A tryptophan sits in a loop just ahead of the paired cysteines of this target, thioredoxin from Jeotgalibacillus. Beside it lie a loop carrying methionine and leucine, and an acidic stretch that runs into a helix. An 89-residue minibinder is set against this surface. Every label of stronger or weaker binding here comes from a computed assessment of a predicted structure, and nothing is measured.

The target sequence is: MVQITANQFYDQMKLMDQPVVLKFSADWCSGCRQIAPVAEAVSEEYSDSVKFYEVNVDQEPELAEQFGVMSLPTFIAFKDGEETGREVAPSASEDTLKAFIKNFTK

The starting binder is: DYYLEKFIRESKSGKEIRFFIDEVNGRLQIVAKVPASVRDYEEIRRLAEEIYYRKLGDEDVYLIVRFYDEDDDDYYYYGPLSISRLTPR

Structure prediction before any mutation:
Amino acid sequence: MVQITANQFYDQMKLMDQPVVLKFSADWCSGCRQIAPVAEAVSEEYSDSVKFYEVNVDQEPELAEQFGVMSLPTFIAFKDGEETGREVAPSASEDTLKAFIKNFTK
Amino acid sequence: DYYLEKFIRESKSGKEIRFFIDEVNGRLQIVAKVPASVRDYEEIRRLAEEIYYRKLGDEDVYLIVRFYDEDDDDYYYYGPLSISRLTPR
């Protein structure tokens, strides 16, 4: 999953060509390590229709502050430059992440 | 991996709180590594502010608070965090 900077995220929001999902994570986050392989698999399955990016909160605290991220991992979906939904510390389940994508990237 | 400076403070409950000055993307930030039993966020912020005003007080600086379970034999860092901004007076 591609890591992005705050500036790259703002550029992606200007394009408005596909929904975007951000995964907020950190290297020290054990829950992030647990969900990473599941999130990667789901991101690959939906890669034709949804852009997936990872935000490292130590590298990009501005984004974490802006979106009020208070727990890791957190997934936030965007469409047409606007947040449509989020999942805070979801279980490491493909079904949970697929439901999130289907609900919030249409 | 490379913190610029480390500061050790003690919470009111006698727990060790470690603060680090870090540089990321050319910007300074303070990282607080806090035992999960320390639940007084105002105390954590006040301790961080003392360091900030003494060492860094001329620009906005992010305070990144991350927690770990001191009672777990594995000492896992939790997913919970607090990110806020320290600003000049």

In the starting model, the binder's Arg66 rests on the target's Trp28. The binder's Gly79 and Leu81 form backbone hydrogen bonds with the target's Leu72 and Met70, respectively. Along the acidic stretch, binder residues Val24, Asn25 and Gln29 meet the target's Asp58 and Gln59, while the binder's Tyr62 and Arg85 meet the helix. Each design adds mutations to the best design so far and is compared with it.

Q: What happens when the binder takes Tyr78 to Gly, in a loop, and Leu81 to Tyr, in its fifth strand?

A: The design is expected to be a far weaker binder, and both mutations are dropped. Tyr78 only grazes the target's Trp28, but Leu81 lies against its Met70, Ser71 and Leu72. A hydroxyl may suit that largely nonpolar patch poorly, or glycine may loosen the loop. With no reliable model of the complex, either remains possible.

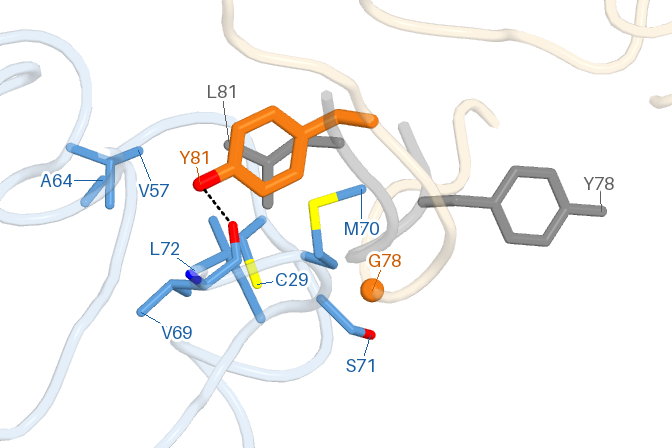
Leu81 to Tyr and Tyr78 to Gly are shown near target residues including Met70, Ser71 and Leu72, with old side chains gray, new ones orange and the target's residues blue. The close-ups each come from a single predicted structure, whose polar contacts are dashed; the text follows the consensus of the predictions, so the two can differ.

Q: How do Ile83 to Thr and Arg85 to Tyr, both in the fifth strand, fare?

A: A much weaker binder is predicted, with no dependable placement, so neither stays. Arg85 forms a salt bridge with the target's Glu65, which neutral tyrosine cannot replace. Threonine also adds polarity where Ile83 brushes the target's Val57 and Pro61, so it may share the blame.

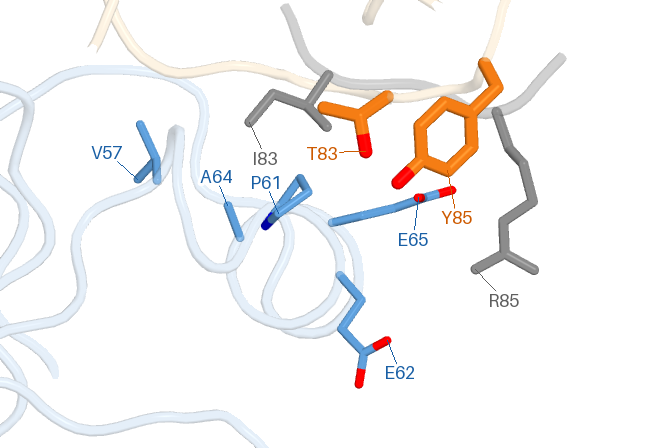
Ile83 to Thr and Arg85 to Tyr appear beside the target's Val57, Pro61, Glu62, Ala64 and Glu65.

Q: What about Gln29 to Arg, in the binder's third strand?

A: This is expected to be a stronger binder, and it becomes the best design so far. Glutamine hydrogen bonds to the backbone of the target's Asp58, whereas arginine lies against that residue and forms a salt bridge with it. Pairing a positive charge with the carboxylate probably explains the gain.

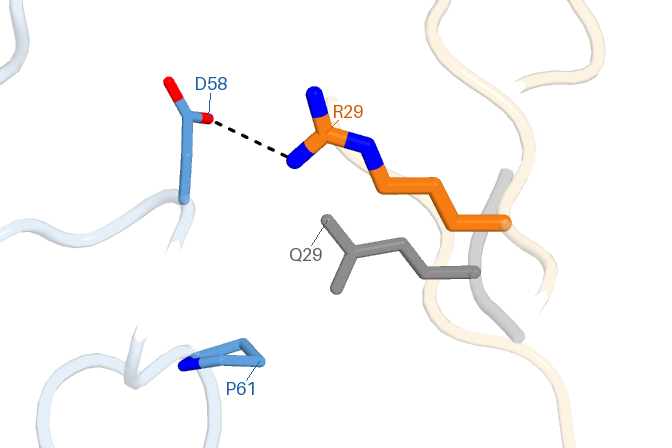
Gln29 to Arg is drawn with the target's Asp58 and Pro61.

Q: With Arg29 in place, what follows from Tyr78 to Phe and Leu81 to Glu?

A: Predicted binding falls sharply, and the pair is set aside. Tyr78 has no lasting contact here, while Leu81 nestles against the target's Trp28 and Leu72. A charge among those nonpolar groups is the likelier problem, though no trustworthy complex emerges to show it.

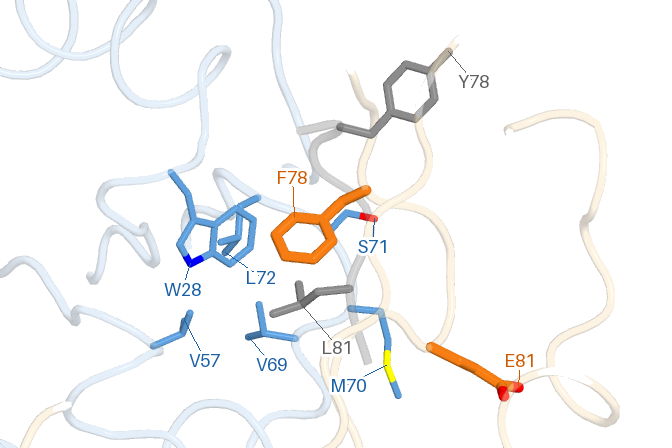
Tyr78 to Phe and Leu81 to Glu are seen with target residues including Trp28, Met70 and Leu72.

Q: What does Gly79 to Tyr do in the loop before the fifth strand?

A: It is expected to make a far weaker binder, so glycine stays. Gly79 skims the target's Met70, Ser71 and Leu72, and the tyrosine variant finds no convincing fit. There may be little room for a ring, or the loop may need a backbone shape that glycine adopts more easily.

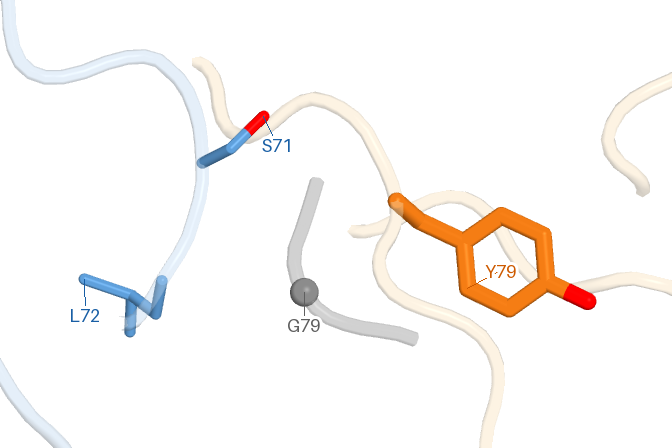
Gly79 to Tyr is shown next to the target's Ser71 and Leu72.

Q: Suppose Asn25 to Val, in a binder loop, joins Tyr62 to Asn, in the fourth strand?

A: Binding is predicted to be much weaker, and both are discarded. Asn25 hydrogen bonds with the target's Gln59, which a valine side chain cannot do. Tyr62 covers the target's Pro61, Glu62 and Glu65 and hydrogen bonds to Glu65, probably beyond asparagine's reach. Either loss could explain why the model cannot settle the binder.

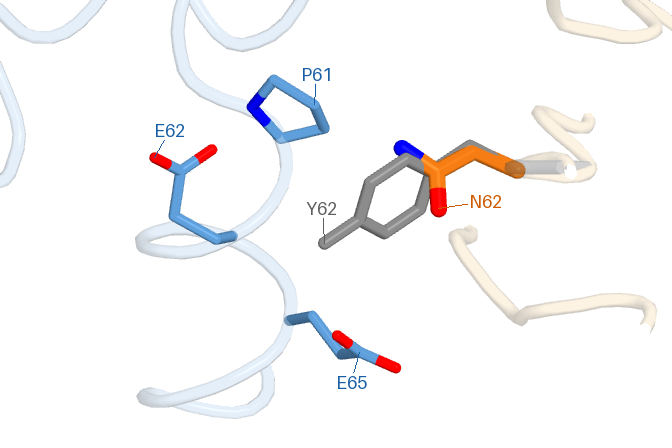
Tyr62 to Asn, overlaid on the earlier design's pose, faces the target's Pro61, Glu62 and Glu65.

Q: How does the binder respond to two loop mutations, Asn25 to Gly and Tyr77 to Asp?

A: A far weaker binder is expected, with an uncertain position on the target, and neither is kept. Glycine removes the amide that serves the target's Gln59. Aspartate replaces a ring lying on the target's Trp28 and brings negative charge toward an already acidic site. Their effects cannot be separated.

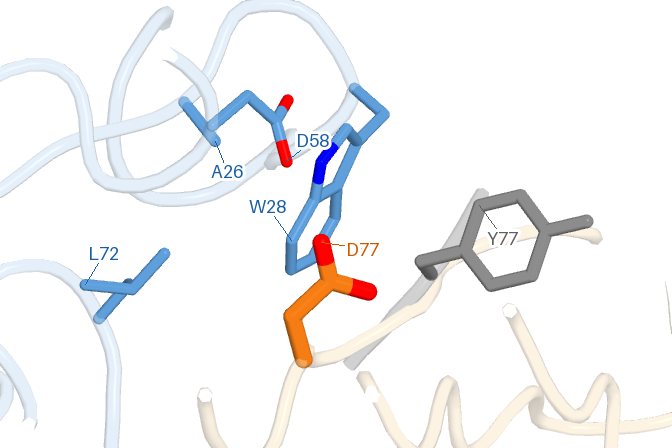
Tyr77 to Asp is laid onto the earlier pose near the target's Ala26, Trp28, Asp58 and Leu72.

Q: What comes of Arg29 to Trp together with Leu81 to Gln?

A: The prediction is for much weaker binding, so the best design so far stands. Tryptophan cannot form the salt bridge with the target's Asp58, and glutamine puts a polar amide where leucine meets the target's Trp28 and Leu72. Both plausibly hurt, and no credible complex is obtained.

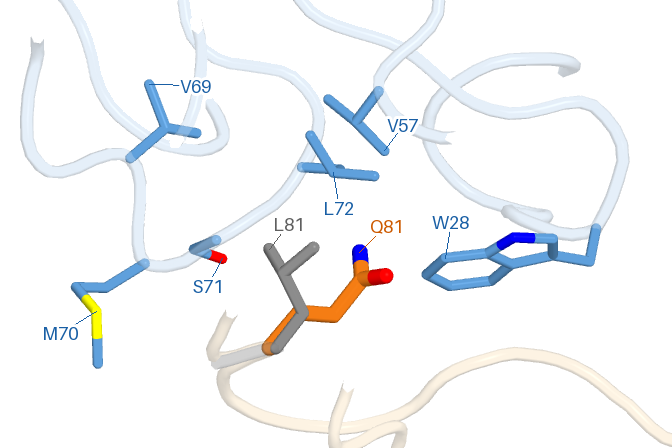
Leu81 to Gln is superimposed on the earlier pose among target residues including Trp28, Met70 and Leu72.

Q: And Leu81 to Glu on its own?

A: This too is expected to be a far weaker binder, and leucine remains. Glutamate alone is enough to leave the binder without a reliable placement, so the earlier result needs no contribution from Phe78. Burying a carboxylate against the target's Trp28 and Leu72 probably costs it favorable contact with water and offers little in return.

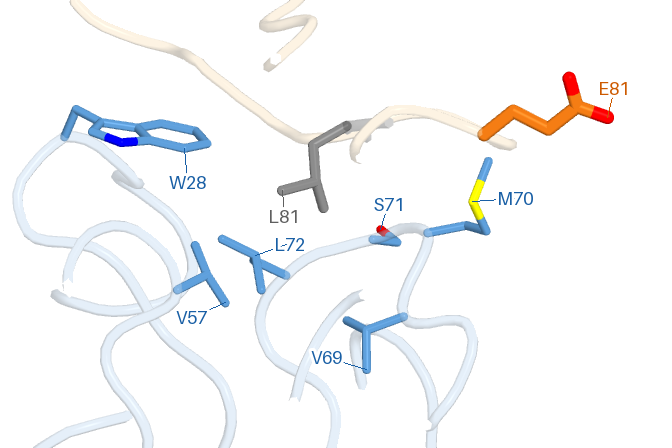
Leu81 to Glu is placed on the earlier pose, with the target's Trp28, Val57, Met70 and Leu72 nearby.

Q: Where do Arg66 to Glu, in the fourth strand, and Leu81 to Val lead?

A: They lead to much weaker predicted binding and are left behind. Both original side chains touch the target's Trp28. Arginine's flat, positive end suits an aromatic ring better than a carboxylate does, and valine, though nonpolar, may be too short to fill leucine's place. The unresolved complex cannot tell us which matters more.

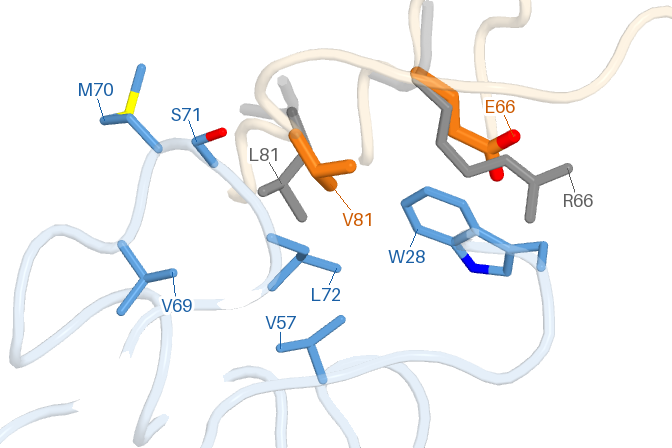
Leu81 to Val and Arg66 to Glu are overlaid on the earlier pose near the target's Trp28, Met70 and Leu72.

Q: What if Arg66 to Glu is paired with Arg29 to Lys?

A: Again a far weaker binder is expected, with no secure fit, and both arginines stay. Lysine keeps the charge that pairs with the target's Asp58, so suspicion falls more on the glutamate facing the target's Trp28. That is an inference, since neither mutation is tried alone.

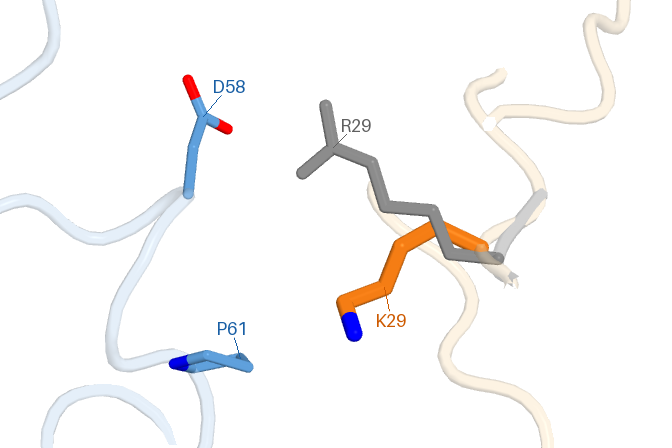
Arg29 to Lys, set on the earlier pose, is shown with the target's Asp58 and Pro61.

Q: How do the loop mutations Tyr77 to Asn and Pro80 to Asn turn out?

A: The design is expected to be a stronger binder, and both are carried forward. Tyr77 lies on the target's Trp28, whereas Asn77 only brushes Trp28, Cys29 and Ser30. Asn80 lightly touches the target's Met70, as proline does, and also Ser71. The binder's Ile83 loses its packing against the target's Val57. These contacts do not explain the gain, although they show that a ring at position 77 is dispensable.

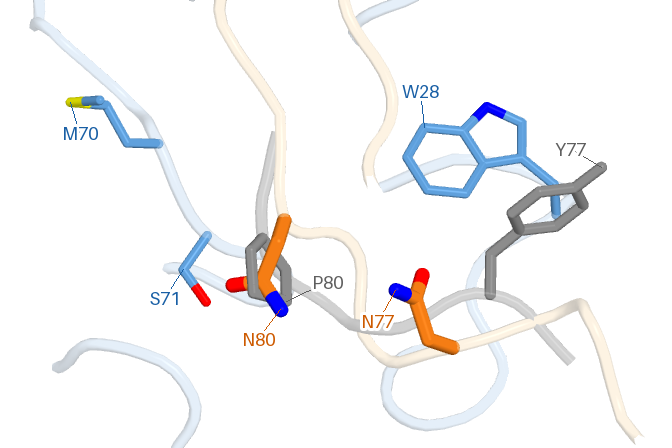
Tyr77 to Asn and Pro80 to Asn are drawn beside the target's Trp28, Met70 and Ser71.

Q: On this new background, what is the effect of Tyr78 to Gln and Ile83 to Glu?

A: Predicted binding weakens greatly, and neither is retained. The original residues make only glancing contacts, Tyr78 with the target's Ser30 and Leu72, and Ile83 with its Val57, Pro61, Ala64 and Glu65. Glutamate may be repelled by Glu65, or the lost ring may support the binder's own loop. The model is too uncertain to decide.

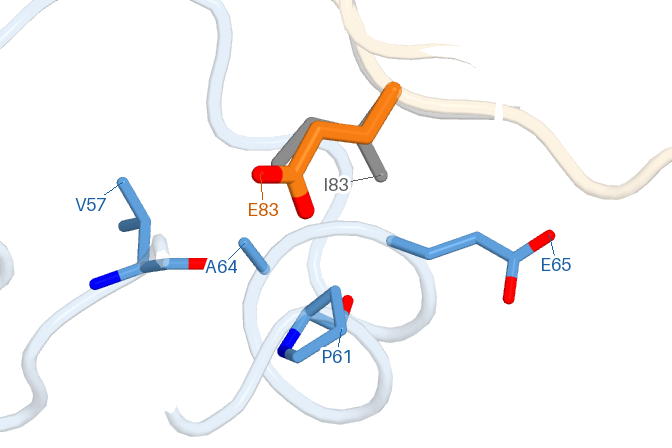
Ile83 to Glu is laid over the earlier pose by the target's Val57, Pro61, Ala64 and Glu65.

Q: What does Tyr62 to Gln do by itself?

A: It is expected to give a much weaker binder, so tyrosine is kept. Tyr62 rests on the target's Pro61 and Glu65 and hydrogen bonds to the latter. Glutamine can also donate a hydrogen bond, yet yields no dependable complex. As with asparagine earlier, the ring's breadth and reach may be what is missing.

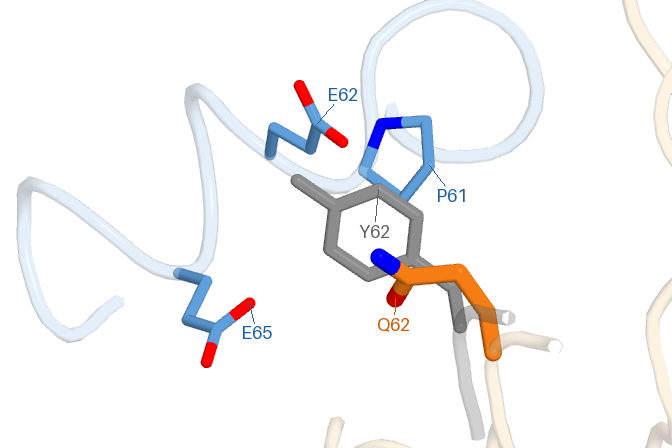
Tyr62 to Gln appears opposite the target's Pro61, Glu62 and Glu65.

Q: How does the binder fare with Tyr76 to Asp, in a loop, and Leu81 to Phe?

A: It is expected to bind about as well as before, and the best design so far is unchanged. Tyr76 grazes the target's Trp28, while Asp76 hydrogen bonds through its backbone to the target's Ser30. Phe81 keeps leucine's contacts, including the backbone bond to the target's Met70, and also reaches its Val57, Val69 and Ser71. Elsewhere, the binder's Arg27 gains a salt bridge with the target's Glu62. The extra contacts bring no clear predicted benefit, but a nonpolar ring appears tolerable at position 81 in this setting.

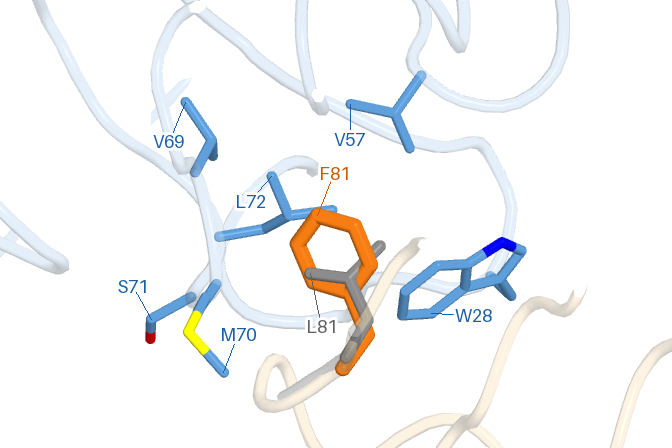
Leu81 to Phe is shown among the target's Trp28, Val57, Val69, Met70, Ser71 and Leu72.

Q: What happens when Tyr76 to Asp accompanies Ile64 to Thr, in the fourth strand?

A: A stronger binder is expected, and both mutations are kept. Asp76 now packs against the target's Trp28, which tyrosine only skims, while neither residue at binder position 64 makes lasting contact. The binder's Tyr62 gains packing on the target's Glu62, and its Ile83 on the target's Val57 and Pro61. The binder may be seating itself slightly differently, but neither mutation can be credited alone.

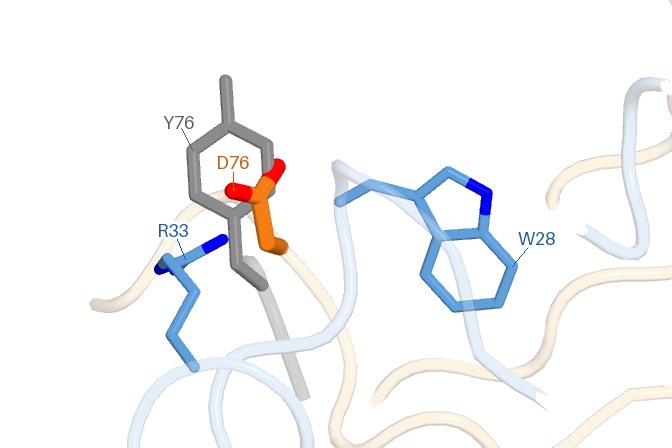
Tyr76 to Asp is drawn with the target's Trp28 and Arg33.

This last design is the best overall, carrying Gln29 to Arg, Ile64 to Thr, Tyr76 to Asp, Tyr77 to Asn and Pro80 to Asn. Its interface is modelled with confidence, and it is expected to be a far stronger binder than the start.

The final sequence is: DYYLEKFIRESKSGKEIRFFIDEVNGRLRIVAKVPASVRDYEEIRRLAEEIYYRKLGDEDVYLTVRFYDEDDDDYDNYGNLSISRLTPR

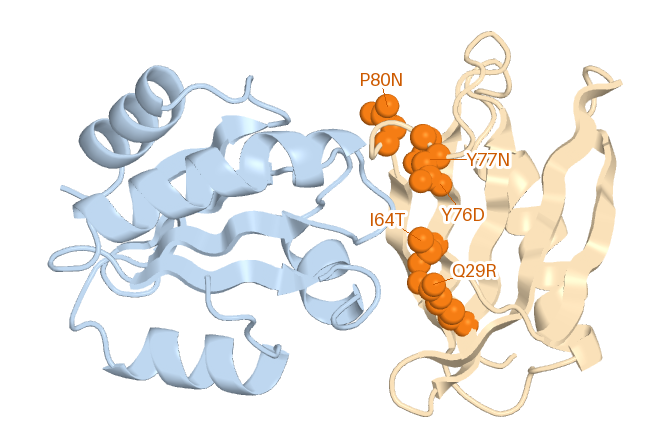
The whole final complex shows the target in pale blue and the binder in pale orange, with side chains that differ from the start as orange spheres.

The predictions favor a nonpolar side chain at binder position 81, against the target's Trp28, Met70 and Leu72. Leucine serves, phenylalanine appears tolerable, and glutamate should be avoided. They also favor keeping Gly79, whose backbone bonds to the target's Leu72, over a bulky tyrosine. Along the acidic stretch, they prefer arginine at binder position 29 for the target's Asp58, and tyrosine over glutamine at position 62 for the target's Pro61 and Glu65.

With less certainty, because these positions change only alongside others, the predictions favor keeping the binder's Asn25 at the target's Gln59, Arg66 on Trp28, Ile83 on Val57 and Pro61, and Arg85 paired with Glu65. Small polar residues are accepted at binder loop positions 76, 77 and 80, whereas every design that puts glutamate at position 66, 81 or 83 is expected to bind far more weakly.